Designing a nanobody against a PilZ domain-containing protein

The target is a PilZ domain-containing protein from Litorivivens: MVDSPDGAQRRRHFRLPYPTSDQPVLEAGDVQHRVIEIAEGGIRVILKPSTQLQLDEEISGVIQFRGEHAENVSGHVLRIDIQHVVVQLDKGISQQRVMQEQAYLRKKYPNFLRNPRT

The starting nanobody, numbered sequentially along its chain: QVQLQESGGGLVQAGGSLRLSCAASAATISDYNMGWYRQAPGKERAAAAAAYLDGSTYAADSVKGRFTISRDNAKNTVYLQMNSLKPEDTAVYYCAAASPDSPDVDYWGQGTQVTVSS

Here is the predicted structure of the unmutated complex.
Amino acid sequence: MVDSPDGAQRRRHFRLPYPTSDQPVLEAGDVQHRVIEIAEGGIRVILKPSTQLQLDEEISGVIQFRGEHAENVSGHVLRIDIQHVVVQLDKGISQQRVMQEQAYLRKKYPNFLRNPRT
Amino acid sequence: QVQLQESGGGLVQAGGSLRLSCAASAATISDYNMGWYRQAPGKERAAAAAAYLDGSTYAADSVKGRFTISRDNAKNTVYLQMNSLKPEDTAVYYCAAASPDSPDVDYWGQGTQVTVSS
């Protein structure tokens, strides 16, 4: 009987931030959100001043990555900060896509990526 | 750098009102999106209300209709009018300032305690 991974490992999901100059876009209906951070289980998006997103609101759409790579995502608003919204994903970004984005950003912005906690 | 100083917290009975003030120094609030976060014991800090540079505002569903954020640029001060207070509004309230292009809050106040007794 194999037990599931413990919650501590889930709290340490790798998160990949983007520099302002190279942020992908989440297309959700008629609204486009700049994506400032991705992980398999979540994203952070810039909160547009005119958008009235609320906790637990469902959000779904397509994230457009470089090179015409796109991924369908869906989830709900987990947290709202003044400048951004954290979305917990039910249908998320593949691990392979996150790693490919990391390799791209590491090469293009060698001084940008640091310990994600800092 | 920018310093934010909250005042107006205290003990109030359920159904009562309080007005929090956040005075800023070393920079003008007219350059920042301003907001109020709150943190209840054992919970994560969460945005309660925000006033954006374009004049729009945000209020979390849990406080919408009860809390009103406003600015007074001449006094370099942001206010949070809290009406119809409930025990679940008990928290430390933090003023926050964020540059419009920043993904995070740039400056935090020290916090002011609001306690709503039943």

Every structure and outcome here is a computed prediction, not a measurement.

1. True or false: mutating the binder with Gly35→Thr in CDR1 and Pro103→Ile in CDR3 strengthens predicted binding. False; it gets weaker. Both mutations introduce branched side chains, but neither this variant nor the starting design settles convincingly on the target, so no contact explains the decline. The starting design remains our baseline.

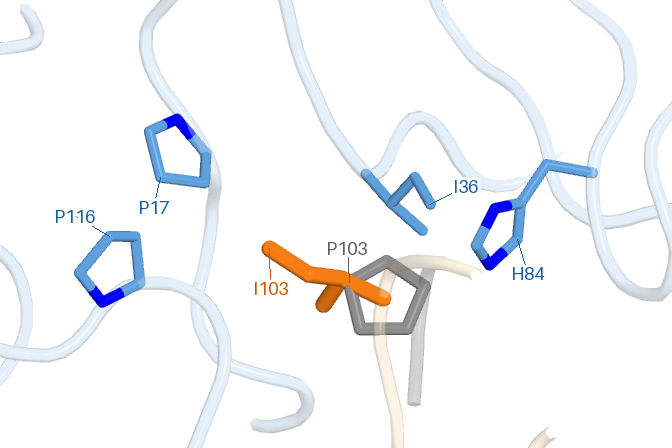
Pro103→Ile near target Pro17, Ile36 and His84, with the old side chain in gray, the new one in orange and target residues in blue. These views use one predicted model apiece and draw its polar contacts as dashes; the text follows the consensus of the predictions, so the two can differ.

2. Is Tyr58→Ser in CDR2, with Pro100→Leu in CDR3, an upgrade over the baseline? No, it's a predicted downgrade. The binder gives up an aromatic ring and a backbone constraint, and either might matter. With no reliable placement before or after, we cannot say which.

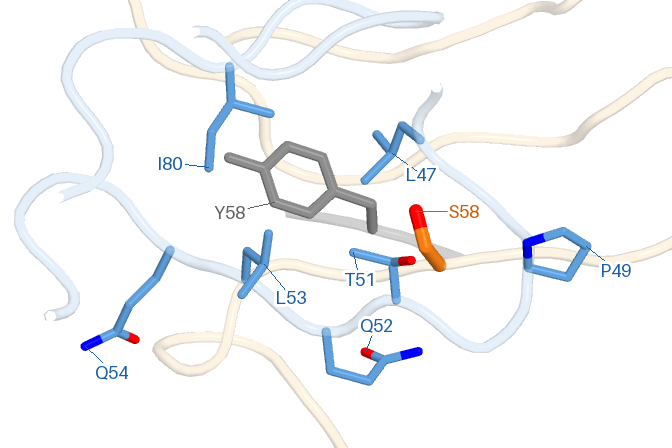
Tyr58→Ser, with target Leu47, Pro49, Gln52 and Ile80.

3. Does Pro103→Gln improve binding to the target? No, the prediction is roughly neutral. A flexible, polar residue in place of this CDR3 proline leaves the binder's position as uncertain as before, and the baseline stays.

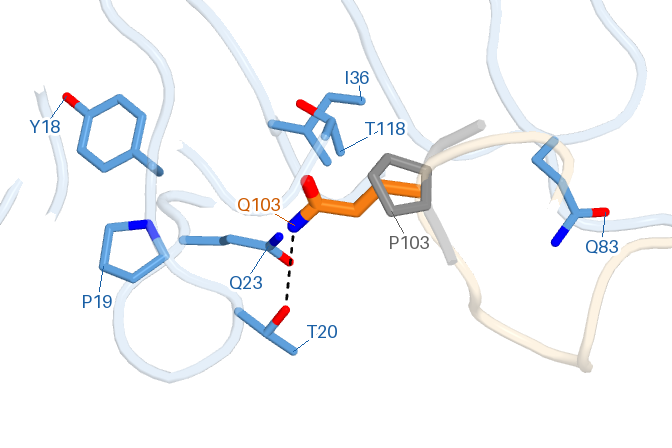
Pro103→Gln, with target Tyr18, Thr20, Ile36 and Gln83.

4. True or false: Tyr58→Trp strengthens binding. True, predicted binding improves. The binder now has a credible position, with Trp58 resting against target Leu47 and Ile80. The larger indole ring plausibly covers these hydrophobic side chains better than tyrosine can. We carry Trp58 forward.

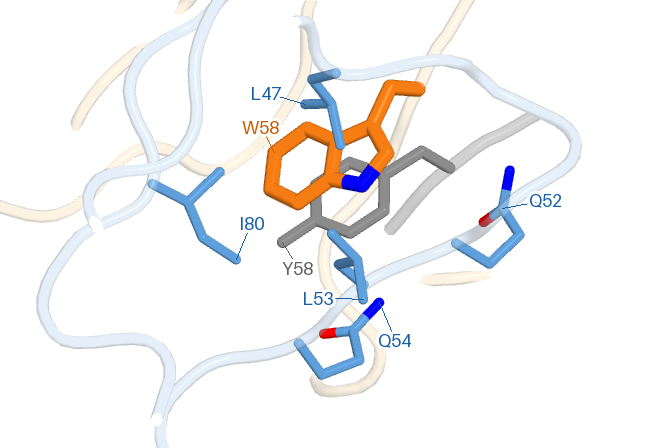
Tyr58→Trp among target Leu47, Gln52, Leu53 and Ile80.

5. Is Asn33→Gln in CDR1, with Ala50→Val in CDR2, an upgrade? No, it's a computed downgrade. In the baseline, Asn33 grazes target Ile82 and Gln83, while the binder's Ala50 sits against that same isoleucine. The variant has no dependable placement. Both replacements are larger, so crowding is a reasonable guess, though we cannot blame either alone.

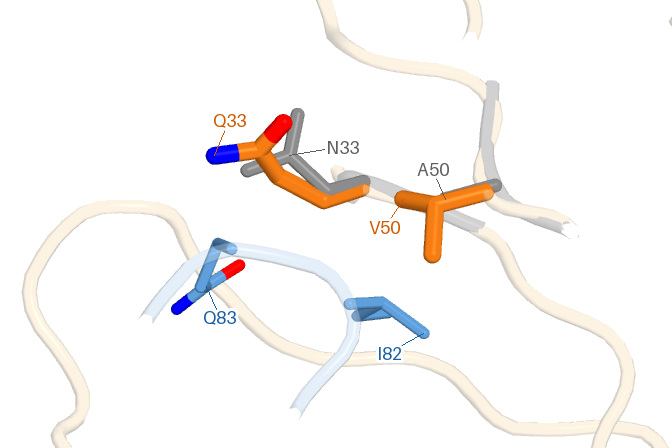
Asn33→Gln and Ala50→Val beside target Ile82 and Gln83.

6. Does the CDR3 pair Asp104→Glu and Asp106→Pro improve binding? Yes, in the prediction it does. Before, Asp104 brushes target Arg44 and Arg79, and the binder's Asp106 brushes target Arg117. Afterward, Glu104 lightly touches target His84, and Pro106 has no lasting partner. Such faint contacts do not explain the gain, although proline may help shape the loop. Both mutations join the baseline.

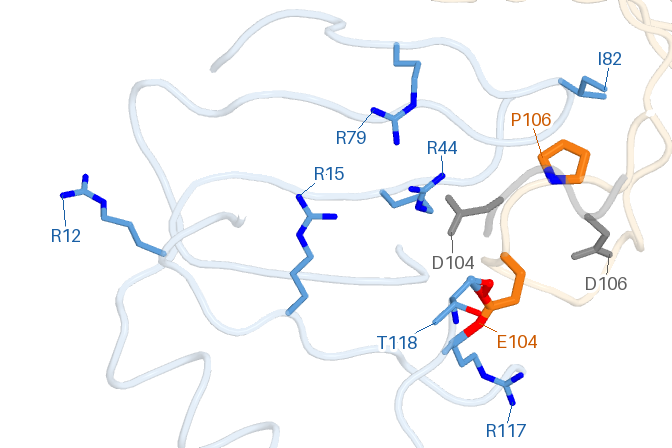
Asp104→Glu and Asp106→Pro, with target Arg44, Arg79 and Arg117.

7. True or false: Gly35→Ser in CDR1, with Ser56→Arg in CDR2, strengthens binding. False; modelled binding gets much weaker. Gly35 lies just within reach of target Ile82, and Ser56 just within reach of target Pro49. With both enlarged, the binder's position becomes uncertain, suggesting that at least one site has little spare room.

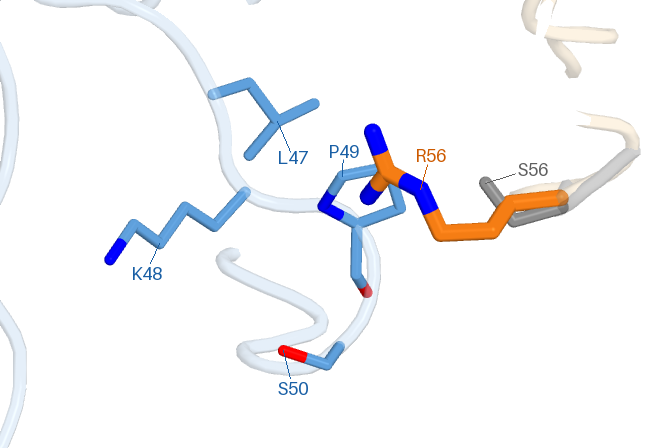
Ser56→Arg, with target Leu47, Lys48, Pro49 and Ser50.

8. Is Met34→Thr in CDR1, with Ala98→Thr in CDR3, an upgrade? No, it's a large predicted downgrade. Position 34 skims target Ile82 either way. Position 98 trades packing against target Gln83 for a hydrogen bond to it, and the binder's backbone at Pro100 and Pro103 gains bonds to target Gln83 and His84, respectively. These contacts do not explain the loss. Perhaps removing methionine, usually buried here, disturbs the nanobody's core.

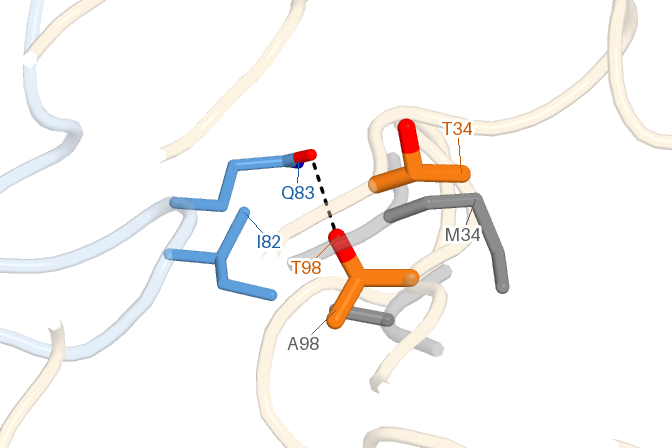
Met34→Thr and Ala98→Thr near target Ile82 and Gln83.

9. Does Tyr52→Thr in CDR2 improve binding? Yes, and by a wide predicted margin. Tyrosine lies against target Pro49, Ile82 and Gln83 and hydrogen-bonds to the Ile82 backbone; threonine keeps only the Pro49 contact. Around it, however, the interface shifts. Binder Ser56 and Trp58 settle onto target Pro49, and binder Asn33 moves its hydrogen bond from target Gln83 to the Ile82 backbone. The backbones of binder Ser99 and Ser102 also release that glutamine. The smaller residue seems to let its neighbours seat more closely. Thr52 enters the baseline.

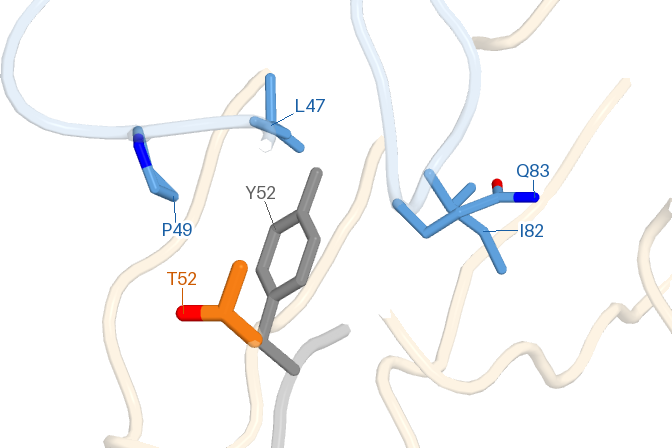
Tyr52→Thr, with target Leu47, Pro49, Ile82 and Gln83.

10. True or false: Ser56→Ile strengthens binding. False; predicted binding falls sharply. Serine fits against target Pro49, whereas the isoleucine variant finds no convincing position. A hydrophobic side chain might seem a natural partner for proline, but this spot probably needs something small, which also fits the earlier variant containing Arg56.

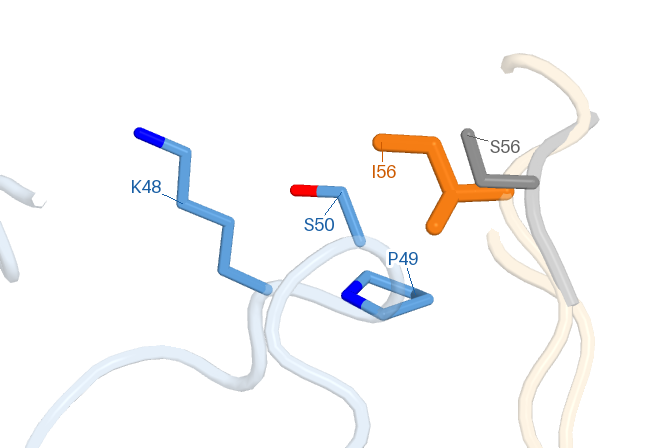
Ser56→Ile beside target Lys48, Pro49 and Ser50.

11. Is Pro100→Met in CDR3 an upgrade? No, it's a steep computed downgrade. Proline leans on target Ile46 and hydrogen-bonds through its backbone to target His84; methionine holds no consistent contact. Binder Ser99 regains a backbone bond to target Gln83, but framework Tyr37 loses its bond to target Asp81, and Trp58 leaves target Leu47. Proline's stiffness may therefore support the fit well beyond its own loop.

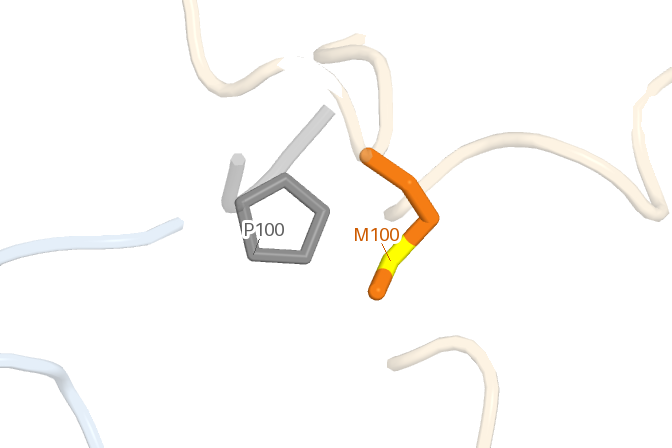
Close-up of Pro100→Met in the binder.

12. Does Trp58→Met improve binding? No, it makes predicted binding far worse. Tryptophan spans target Leu47, Pro49, Gln52 and Ile80 and hydrogen-bonds to the backbone of target Leu53. With methionine, the binder cannot be placed reliably. Hydrophobicity alone appears insufficient, since methionine lacks both the broad, flat ring and its NH donor.

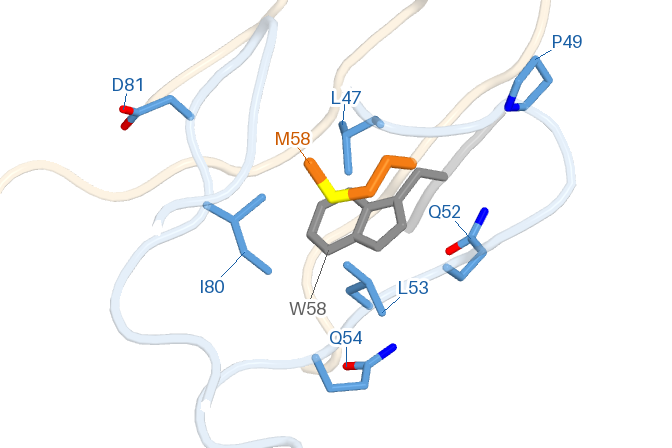
Trp58→Met among target Leu47, Pro49, Gln52, Leu53 and Ile80.

13. True or false: Glu104→Asn in CDR3 strengthens binding. False; binding is expected to be much weaker. Glu104 hydrogen-bonds to target Gln83 through its backbone, which asparagine could also do, yet the variant has no well-defined placement. That contact does not explain the result; the lost charge or shorter reach may matter.

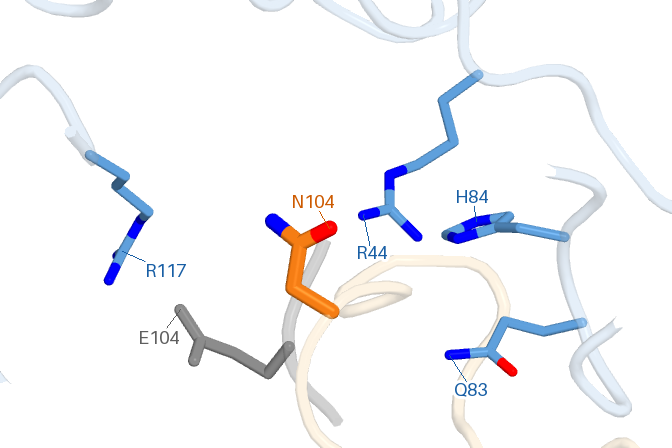
Glu104→Asn, with target Arg44, Gln83, His84 and Arg117.

14. Is Asn33→Asp with Pro103→Asp an upgrade? No, it's a major predicted downgrade. In the baseline, Asn33 hydrogen-bonds to the backbone of target Ile82, and Pro103 just reaches target His84. The variant's position is unresolved. Aspartate lacks asparagine's amide donor, which could break that bond, but the new charge at 103 could also be responsible.

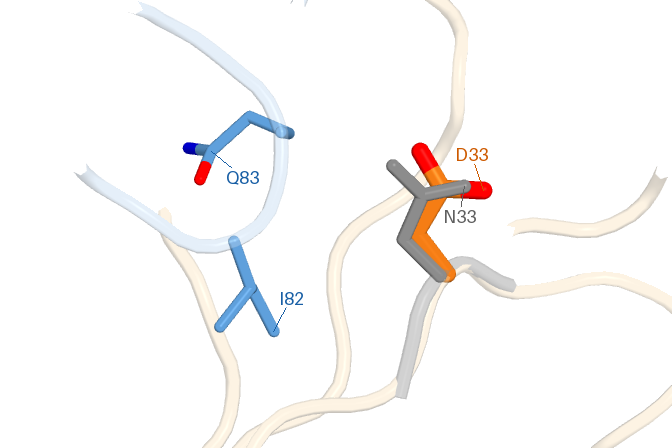
Asn33→Asp beside target Ile82 and Gln83.

15. Does the CDR3 pair Ser99→Asn and Pro103→Thr improve binding? Yes, computed binding improves. Position 99 stays peripheral, now grazing target His84 as well as Gln83. Where proline only brushes target His84, Thr103 packs against target Ile36. Meanwhile, binder Pro100 leaves target Ile46, and Glu104 loses its backbone bond to target Gln83. The new packing may outweigh these losses, though neither mutation is tested alone. We keep both.

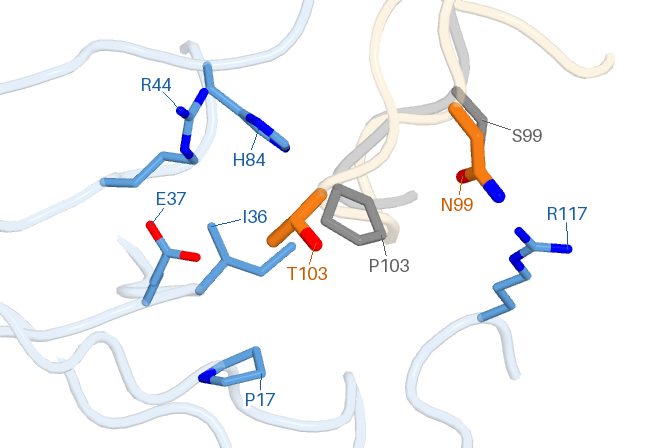
Ser99→Asn and Pro103→Thr, with target Pro17, Ile36, Arg44 and His84.

16. True or false: Trp58→Gln with Thr103→His strengthens binding. False; predicted binding gets far weaker. The variant removes both the ring covering the target's Leu47, Pro49 and Ile80 patch and the threonine against target Ile36, and no trustworthy placement remains. The Met58 result makes tryptophan's loss a likely cause, but histidine may contribute.

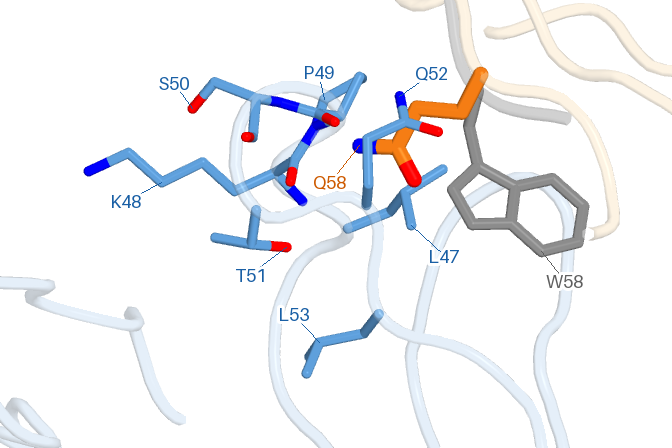
Trp58→Gln, with target Leu47, Pro49, Gln52 and Leu53.

17. Is Gly35→Phe in CDR1, with Ala96→Leu at the base of CDR3, an upgrade? No, it's a severe modelled downgrade. Both small residues lightly touch target Ile82, and with bulky replacements the binder no longer settles in a clear position. A light contact need not mean an empty pocket: these residues may be leaving the space that the isoleucine needs.

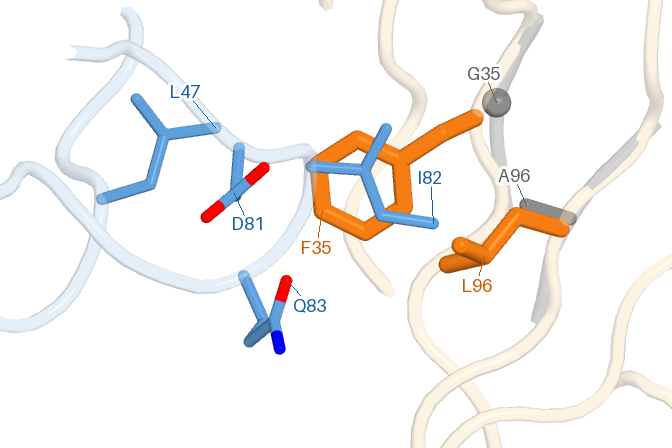
Gly35→Phe and Ala96→Leu near target Asp81, Ile82 and Gln83.

18. Does Ser102→Tyr in CDR3 improve binding? No, it makes expected binding much worse. Serine's backbone hydrogen-bonds to target His84, while tyrosine finds no stable partner. Binder Asp101 comes off target Thr20, and Thr103 exchanges its packing on target Ile36 for a backbone bond to target Gln83. Even framework Lys64 loses its bond to target Gln52. The large ring probably forces the loop to rearrange.

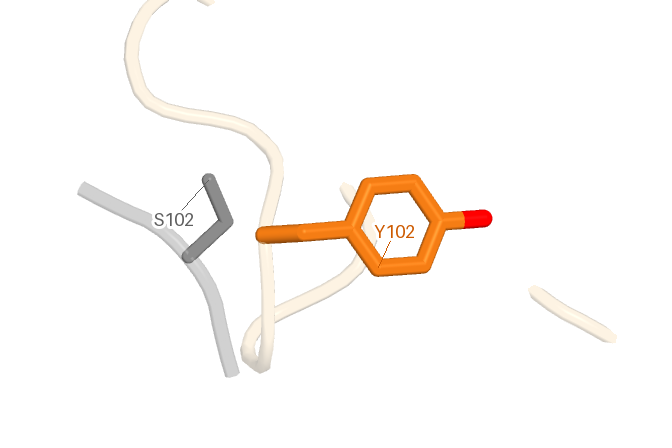
Close-up of Ser102→Tyr in the binder.

19. True or false: Gly35→Ser with Asp101→Ser strengthens binding. False; predicted binding drops a long way. In the baseline, Gly35 skims target Ile82 and Asp101 rests on target Thr20; the variant cannot be positioned with any certainty. Every variant replacing Gly35 fares worse, but each carries another mutation, so a need for glycine remains an inference.

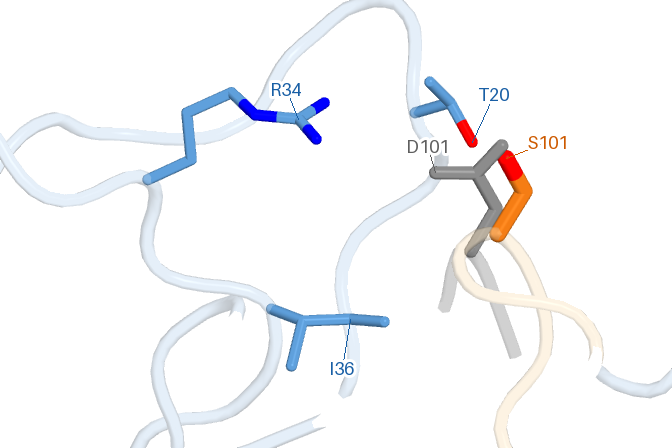
Asp101→Ser, with target Thr20, Arg34 and Ile36.

The best design overall is variant 15, which carries Tyr52→Thr, Tyr58→Trp, Ser99→Asn, Pro103→Thr, Asp104→Glu and Asp106→Pro. It has a confidently modelled interface and is predicted to bind far better than the starting design.

Its sequence is: QVQLQESGGGLVQAGGSLRLSCAASAATISDYNMGWYRQAPGKERAAAAAATLDGSTWAADSVKGRFTISRDNAKNTVYLQMNSLKPEDTAVYYCAAANPDSTEVPYWGQGTQVTVSS

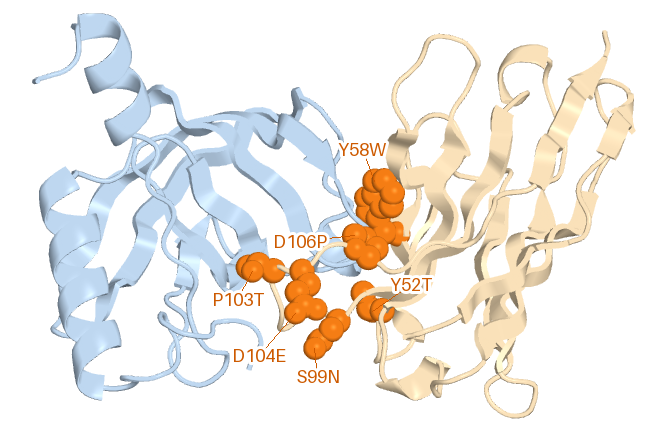
The whole final complex, with the target in pale blue, the binder in pale orange and side chains that differ from the start as orange spheres.

So what does this target want from a binder? In CDR2, the predictions favor tryptophan at 58, covering target Leu47, Pro49, Gln52 and Ile80 and bonding to the Leu53 backbone, with compact Thr52 and Ser56 against target Pro49. Nearby, binder Lys64 and the backbone of Thr57 hydrogen-bond to target Gln52, and the backbones of binder Ala59 and Asp61 to target Gln54.

Around target Ile82, they favor small side chains and well-placed polar groups. Binder Ala50 and Ala98 supply packing, while Asn33 and Tyr37 bond to the isoleucine's backbone, the tyrosine also reaching target Asp81. In CDR3, they favor Pro100 and Ser102, whose backbones bond to target His84, along with Asp101 against target Thr20 and Thr103 against target Ile36. Glutamate is preferred to asparagine at 104.

The predictions argue against replacing binder Trp58 or Pro100, against bulk at 52, 56 or 102 and, less certainly because those mutations come in pairs, against enlarging 35, 50 or 96. Extra hydrogen bonds or a bigger side chain do not guarantee better predicted binding, so judge each mutation by what happens to the whole interface.